Mutating an antibody Fv against a Bdellovibrio nucleoside phosphorylase domain-containing protein

The target is a nucleoside phosphorylase domain-containing protein from Bdellovibrio sp.

Target sequence, whose residues carry no prefix: MASLDVLLVMALKEESQGQFEAAGLNPFYCGMGAAQAAHYLTRWIFEHQPKQIINLGTAGSRLISTGSLVECTSFIQRVPHSFLPLPSTAIEVKPMTKLKAVRCGSADFVEPDVPITKCEIFDMESYAMAFVCQRMNVKFNAVKYISDQSNKNTMQDWKKNLKLSAAELLSCYREII

Starting Fv, with heavy (H:) and light (L:) chains each numbered sequentially: VH: EVQLVESGGGLVQPGGSLRLSCAASEFWLMNRHFSWVRQAPGKGLEWVSVIVGSGTPDYADSVKGRFTISRDSSKNTLYLQMNSLRAEDTAVYYCARETFIGTKTYWGQGTLVTVSS VL: DIQMTQPPSPLFASVGDRVTITCRASQSRHYWHAWYQQKPGKAPKLLIYKDTAPRSGVPSRFSGSGSETEFTLTISSLQPDDFATYYCQQPNKQTFTFGQGTKVEIK

Predicted starting complex, target first:
């Protein structure tokens, strides 16, 4: 197995817009959602024995302006609205950048934030990634570009902002490595 | 390489106003931390103002209420509006950009502001 | 609210001397430190970043070391071009915090 110091992970190829490949970088694409992220990260950690996983991607927010670049330092599993008081433990990581630090809530669905926890941004996979990294004792960090406002225009805004998102994420990543 | 170019310095009377500009090349202003730092003749470096990536400004106590930092993304230019200028504001003013991880700072060449009657 | 304290100027030295400048932060932070060199009429020039990493083109005689609150710039063998003012810096989330500067002068 090849040993890598840092494993760059994105959910979808659309999030890189070919820009990372053009820069000679090869992101590992895990697909959308918790199940795929957990499966592929577990496999890739065994295969590559990385010291750190860095997740780059897009996220939605009702609080933070579209176009913002933020670092996730708290990862929360979002659950559907329920009268059941489900326990939820956030996963905390030390930031690697001076970007605004935010709490990220992940779910396999696109719905408004839940009242149980305060999440400043929303995605579909970074909690699962943080969980796997915590369990496997691998350093995890995530940087997100806010592509939409988590509203009825989410898919349209997401598609519209992919090129800018990829450019900003790449610029940030190059300064990290 | 990254370049920051300051302009707008000059001679101004006490109580006057001046606007400094800092033009950036090779990168966008958005999401990045920018600061103004000044150096009075024969003195050390003094932080003046910052605008963080989100656009939130902050100021040293000595300039609060008199100076305003801003940016114009369409012109890729950072500004420092200086009002109610005093003799102690006489300095070379530098703009500076900090990398996303904070390990390096890029500096402009500086622009001289002289406040004198 | 971090304050950075350096030795008072001037620090007198001769060519060939080992020169150390120690900078103290008022609070422990998990941020990196930097050292700058400045000559009269010139903008500050970055020498050392990430506590110990020299910038490209910086002579090997310059080195940095440090702990949580105490950081040292060392010039292993002072050269004539090294007579200048040196600033330590600890960037924080929103501000640049500088020491007051230490001028190295010929003895």
């Amino acid at each position: 197995m090849a040993s890598l110091d840092v494993l760059l992970v994105m959910a979808l190829k659309e999030e890189s817009q070919g820009q990372f490949e053009a820069a000679g970088l090869n992101p590992f694409y895990c697909g959308m959602g918790a199940a795929q992220a957990a499966h592929y990260l577990t496999r890739w950690i065994f295969e590559h024995q990385p010291k750190q996983i860095i997740n780059l991607g897009t996220a939605g927010s009702r609080l933070i302006s579209t176009g913002s670049l933020v670092e996730c330092t708290s990862f929360i599993q979002r659950v559907p609205h329920s009268f059941l008081p489900l326990p939820s433990t956030a996963i905390e990581v030390k930031p690697m950048t001076k970007l605004k630090a935010v709490r990220c809530g992940s779910a396999d669905f696109v719905e408004p934030d839940v009242p149980i926890t305060k999440c400043e941004i929303f995605d579909m996979e970074s909690y699962a990634m943080a969980f796997v990294c915590q369990r496997m004792n691998v350093k995890f960090n995530a940087v997100k570009y806010i592509s939409d406002q988590s509203n009825k225009n989410t898919m349209q805004d997401w598609k519209k902002n992919l090129k800018l998102s990829a450019a900003e994420l790449l610029s940030c990543y190059r300064e990290i490595i | 390489e990254v370049q920051l170019v300051e302009s707008g310095g000059g001679l101004v009377q006490p109580g006057g106003s001046l606007r400094l500009s800092c033009a950036a090349s090779e990168f966008w202003l958005m999401n990045r931390h920018f600061s103004w730092v000044r150096q009075a003749p024969g003195k050390g470096l003094e932080w003046v103002s910052v605008i963080v990536g989100s656009g939130t400004p902050d100021y040293a106590d000595s300039v609060k209420g008199r100076f305003t930092i801003s940016r114009d993304s369409s012109k890729n230019t950072l500004y420092l509006q200086m009002n109610s200028l005093r003799a102690e504001d006489t300095a070379v003013y530098y703009c500076a950009r900090e990398t996303f991880i904070g390990t390096k700072t890029y500096w402009g060449q500086g622009t001289l502001v002289t406040v004198s009657s | 609210d971090i304050q950075m304290t350096q030795p008072p100027s001037p620090l007198f030295a001769s060519v060939g001397d080992r020169v150390t400048i120690t900078c103290r932060a008022s609070q422990s932070r998990h941020y990196w430190h930097a050292w700058y060199q400045q000559k009269p009429g010139k903008a500050p020039k970055l020498l050392i970043y990430k506590d110990t990493a020299p910038r490209s083109g910086v002579p090997s005689r310059f080195s940095g070391s440090g702990s949580e609150t105490e950081f040292t710039l060392t010039i292993s063998s002072l050269q004539p071009d090294d007579f200048a003012t040196y600033y330590c810096q600890q960037p924080n989330k929103q501000t640049f915090t500088f020491g007051q500067g230490t001028k190295v002068e010929i003895k």

Every structure and outcome described here is a model's prediction, and none comes from experiment.

What does H:F100G, in CDR-H3, do to the starting design? Predicted affinity decreases sharply. The phenylalanine rests against target L69, L99, C172 and E175, while its backbone hydrogen-bonds with K98 and E175. With glycine, the Fv cannot be placed reliably, probably because a largely nonpolar patch is left uncovered and the loop loosens. The starting design remains the template, the best so far.

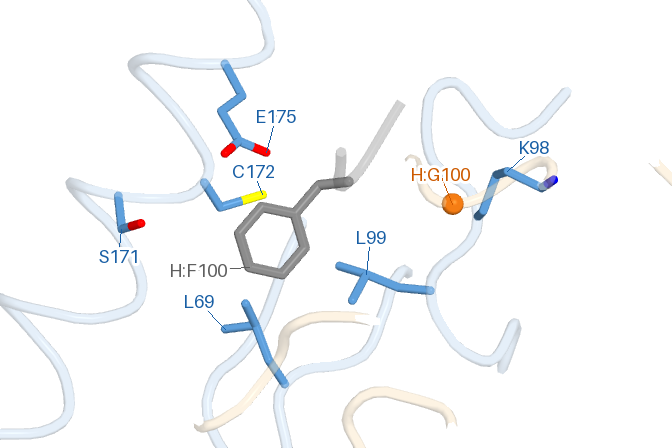
H:F100G overlaid on the earlier pose near L69, L99 and C172, with the old side chain gray, the new residue orange and target residues blue. Each close-up shows one of several predicted models, with close polar atoms joined by dashes; a bond that most other predictions lack is treated as absent in the text.

How about H:R97K/L:P91G, in CDR-H3 and CDR-L3? This candidate underperforms in silico and is set aside. H:R97 forms a salt bridge with E175 and L:P91 grazes K98, whereas neither replacement holds a contact. Lysine keeps the charge but may lack arginine's reach, although losing a rigid proline could also contribute.

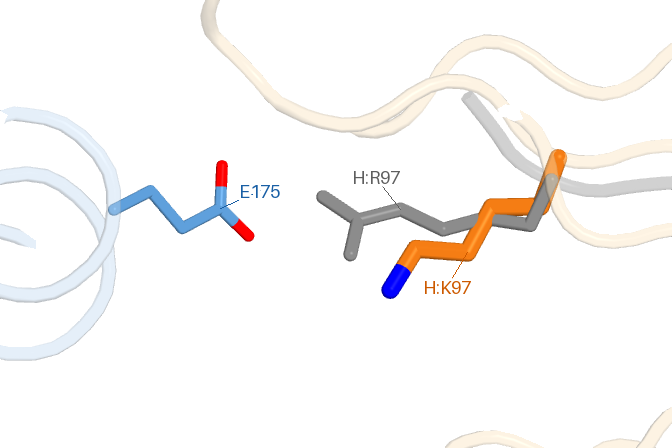
H:R97K beside target E175.

What follows from H:I101D/L:K93Q, in the same loops? The pair is predicted to be advantageous and becomes the template. H:I101 lies against T97 and I176, and aspartate retains only I176. L:Q93 brushes K98 where the lysine had no stable contact, and H:F100 now also meets S171. Removing positive charge and adding negative charge may suit the surroundings of K98, but neither mutation can be credited alone.

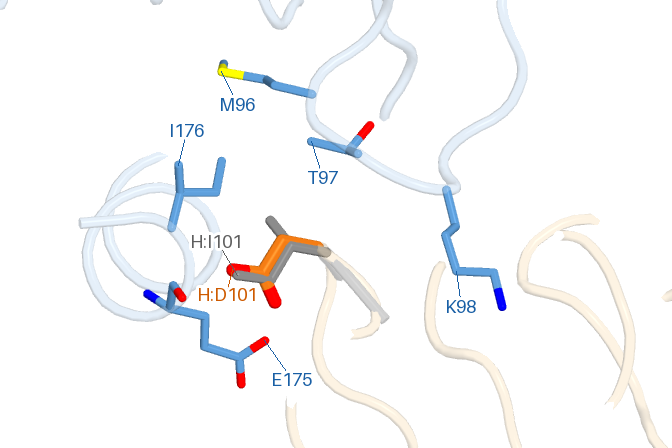
H:I101D with target T97, K98 and I176.

And if CDR-H1 receives H:R32H? The mutation is predicted to be severely damaging and is dropped. Arginine makes a salt bridge with E168 and a hydrogen bond to S171, while the histidine candidate has no dependable pose. Shorter and mostly neutral, histidine is presumably a poor partner for this acidic stretch of helix.

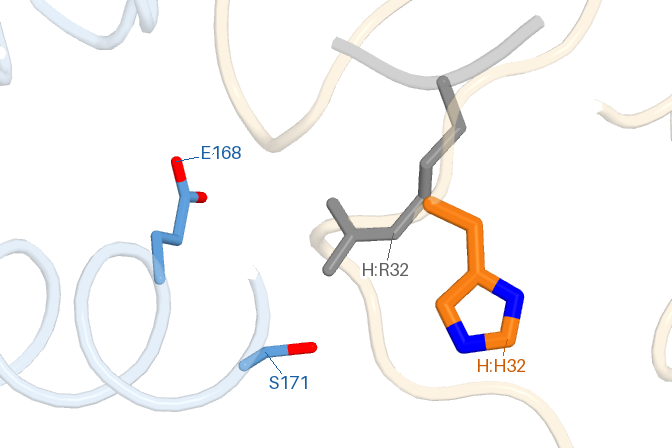
H:R32H with target E168 and S171.

What comes of H:G102W/L:Q93W, in CDR-H3 and CDR-L3? Predicted affinity decreases greatly, so the template stands. Both original residues just reach K98, and with the tryptophans no clear binding arrangement emerges. Such light contacts explain little, though either large ring might crowd the interface.

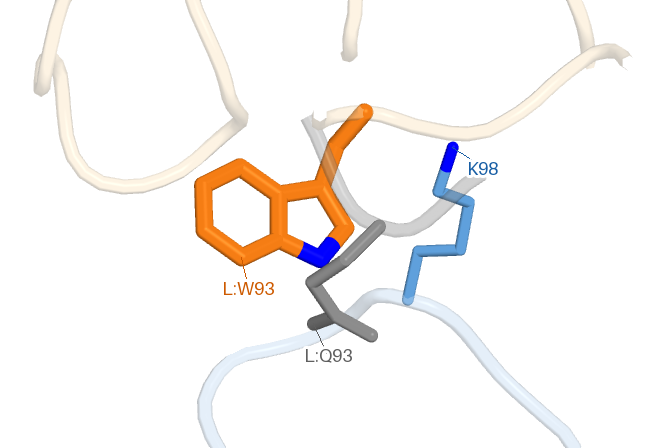
L:Q93W laid onto the earlier pose beside target K98.

How does H:F100Y/L:K50L, in CDR-H3 and CDR-L2, compare? It underperforms by a wide margin in silico and is discarded. In the template, H:F100 nestles among L69, L99, S171, C172 and E175, and L:K50 skims I176. The candidate's placement is uncertain. Tyrosine's hydroxyl may be hard to bury there, but the light-chain mutation could share the blame.

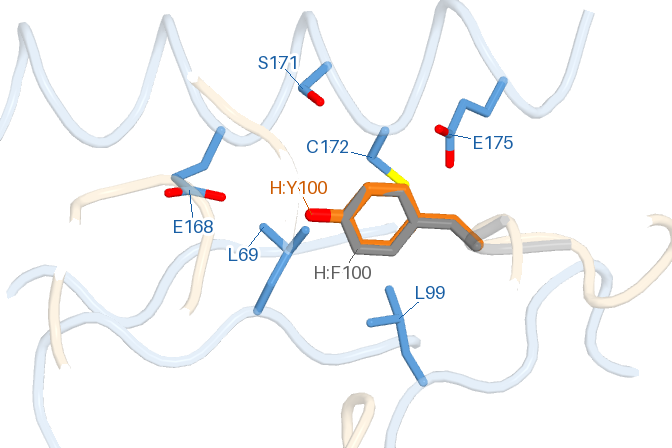
H:F100Y among target L69, L99, S171, C172 and E175.

What happens with the CDR-H1 neighbors H:N31D/H:R32Y? Together they are predicted to be highly damaging, and neither is kept. H:N31 hydrogen-bonds to the backbone of G67 and L69, lies against S68 and L69, and also hydrogen-bonds to E168, the salt-bridge partner of H:R32. No trustworthy pose remains after mutation. Aspartate lacks asparagine's donor group and tyrosine lacks arginine's charge, so either could be responsible.

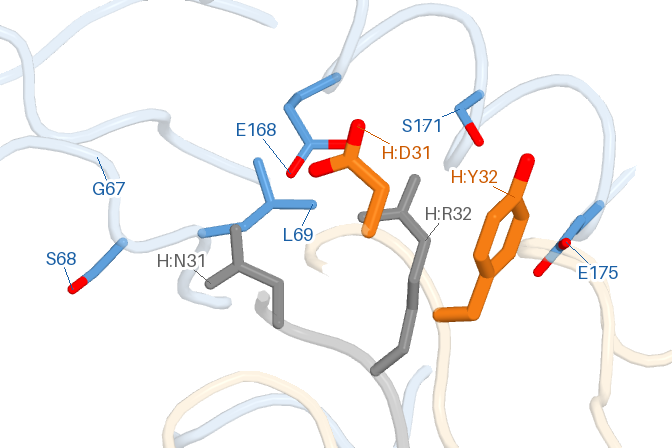
H:N31D/H:R32Y superimposed on the earlier pose, with target G67, S68, L69 and E168.

What, then, does H:R32Y do alone? Predicted affinity again decreases steeply, leaving the template unchanged. Without the arginine that engages E168 and S171, the Fv finds no convincing position, suggesting that a neutral ring cannot do the same job. This mutation suffices for a large loss, so the effect of H:N31D itself stays unknown.

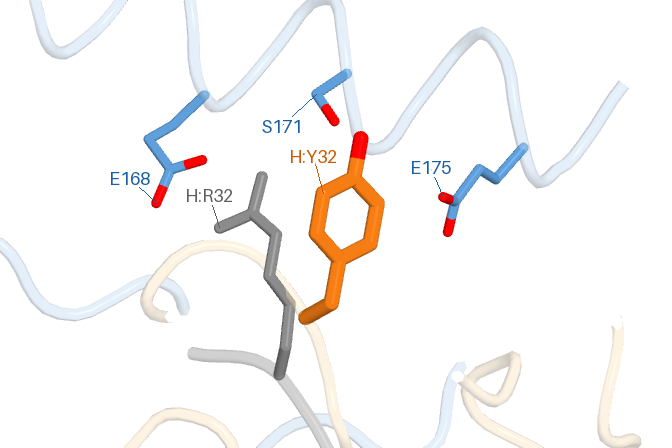
H:R32Y laid onto the earlier pose near target E168, S171 and E175.

Where does L:N92Q, in CDR-L3, lead? The candidate outperforms the template in silico and replaces it. L:N92 makes a backbone hydrogen bond to K98, whereas the longer glutamine only grazes that residue. The contacts at this position do not explain the gain.

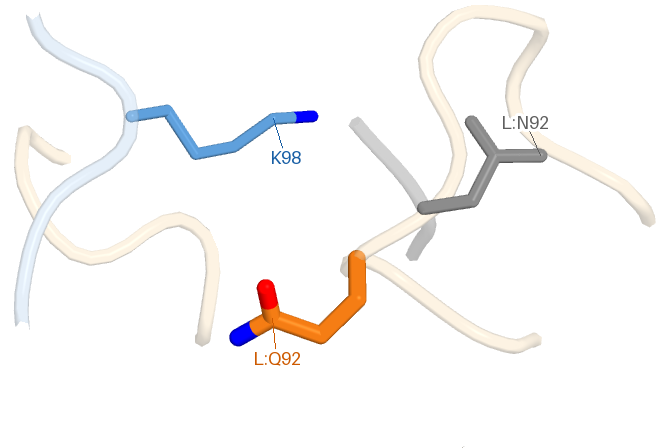
L:N92Q beside target K98.

What is the effect of H:T99Y, in CDR-H3? It is predicted to be very damaging and is not carried forward. Threonine sits against E175, but with tyrosine the complex cannot be modelled with confidence. The space beside the target helix may accommodate only a small side chain.

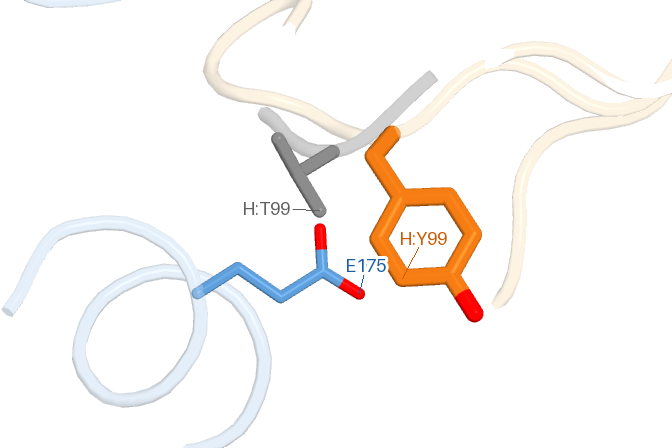
H:T99Y beside target E175.

How does H:F100I/L:W32E, in CDR-H3 and CDR-L1, fare? Predicted affinity decreases, and the template stays. Isoleucine preserves the backbone hydrogen bonds and the contacts with L99 and C172. It adds I176 but no longer rests against L69, S171 or E175. Elsewhere, H:R32 gains a salt bridge with E175, while K98 loses its contacts with H:H33 and its packing with H:E98. Neither L:W32 nor its replacement steadily touches the target, though an indirect effect is possible. A branched hydrophobic side chain seems to be a partial substitute for the ring.

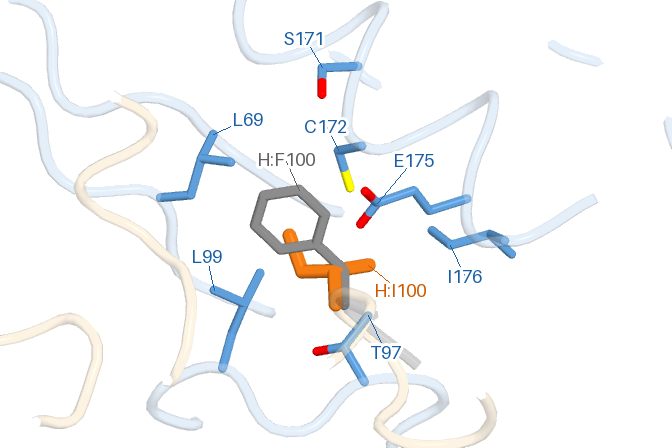
H:F100I with target L69, L99, C172, E175 and I176.

What about H:W28D, in CDR-H1? This candidate underperforms badly in silico and is rejected. The template's tryptophan makes only glancing contact with L164 and E168, yet aspartate leaves the pose unresolved. Those contacts hardly account for so large a loss. Repulsion from E168 or an altered loop shape might.

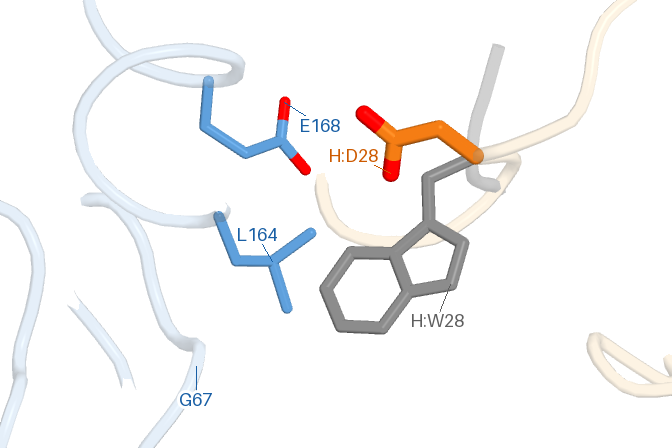
H:W28D overlaid on the earlier pose with target G67, L164 and E168.

What does H:N31Q/L:Q92E bring to CDR-H1 and CDR-L3? A large decrease in predicted affinity results, and the template is retained. H:N31 hydrogen-bonds to the backbone of G67 and L69, and L:Q92 lightly touches K98. The candidate has no reliable placement. Glutamine may hold its amide too far out to meet the target strand, but its effect cannot be separated from that of the new glutamate.

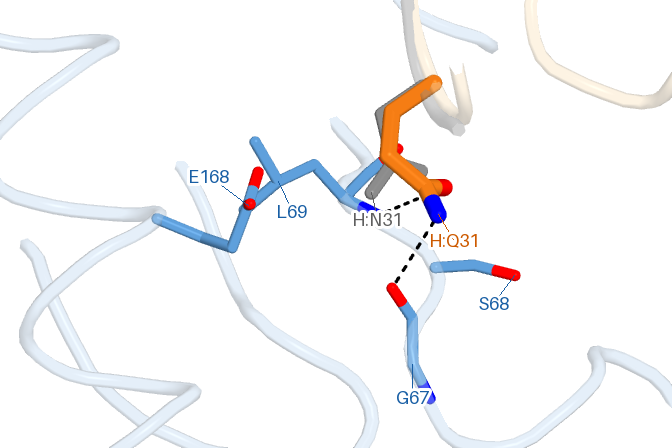
H:N31Q with target G67, S68, L69 and E168.

And how does CDR-H1 respond to H:R32K? The mutation is predicted to be strongly damaging and is not adopted. Arginine's bonds to E168 and S171 give way to faint contact with S171 and E175, and the Fv shifts. H:M30 and H:N31 let go of G67, and H:N31 leaves S68. New contacts, from H:N31 to S171 and H:S54 to G67, evidently do not compensate. Charge alone appears insufficient, probably because arginine's broad guanidinium group can reach E168 and S171 together.

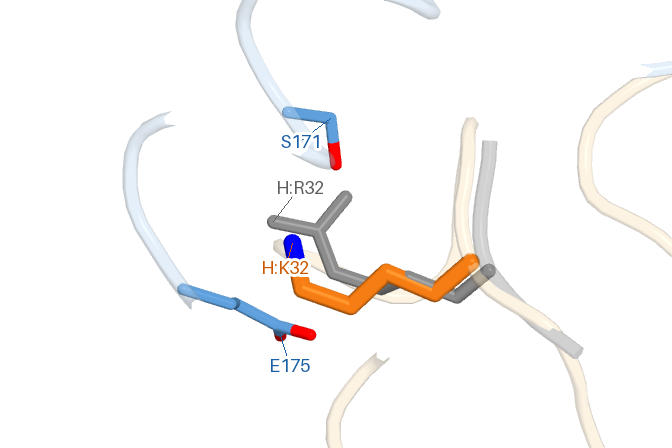
H:R32K near target S171 and E175, with the old binder laid onto the new pose.

The best design overall carries H:I101D/L:N92Q/L:K93Q. It far outperforms the start in silico, and its interface is predicted with moderate confidence.

Final sequence: VH: EVQLVESGGGLVQPGGSLRLSCAASEFWLMNRHFSWVRQAPGKGLEWVSVIVGSGTPDYADSVKGRFTISRDSSKNTLYLQMNSLRAEDTAVYYCARETFDGTKTYWGQGTLVTVSS VL: DIQMTQPPSPLFASVGDRVTITCRASQSRHYWHAWYQQKPGKAPKLLIYKDTAPRSGVPSRFSGSGSETEFTLTISSLQPDDFATYYCQQPQQQTFTFGQGTKVEIK

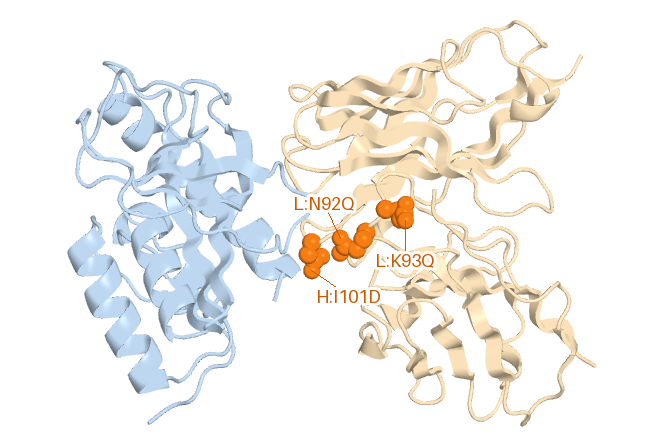
The whole final complex, with the target pale blue, the binder pale orange and side chains that differ from the start as orange spheres.

So what does this target want from a binder? The predictions favor an interface carried by CDR-H1 and CDR-H3. The clearest preference is arginine at H:32, facing E168 and S171, followed by phenylalanine at H:100, against L69, L99 and C172. They also favor compact threonine at H:99 and tryptophan over aspartate at H:28. Asparagine at H:31, along the target strand, and arginine at H:97, opposite E175, look worth keeping, though that evidence comes from paired mutations.

Around K98, which is held by H:H33, H:E98 and the CDR-L3 backbone, the predictions favor glutamine at L:92 and the combination of H:D101 with L:Q93. They argue against stripping the ring from H:100, putting tyrosine at H:99, adding tryptophans at H:102 and L:93 together, and replacing H:R32, even with lysine.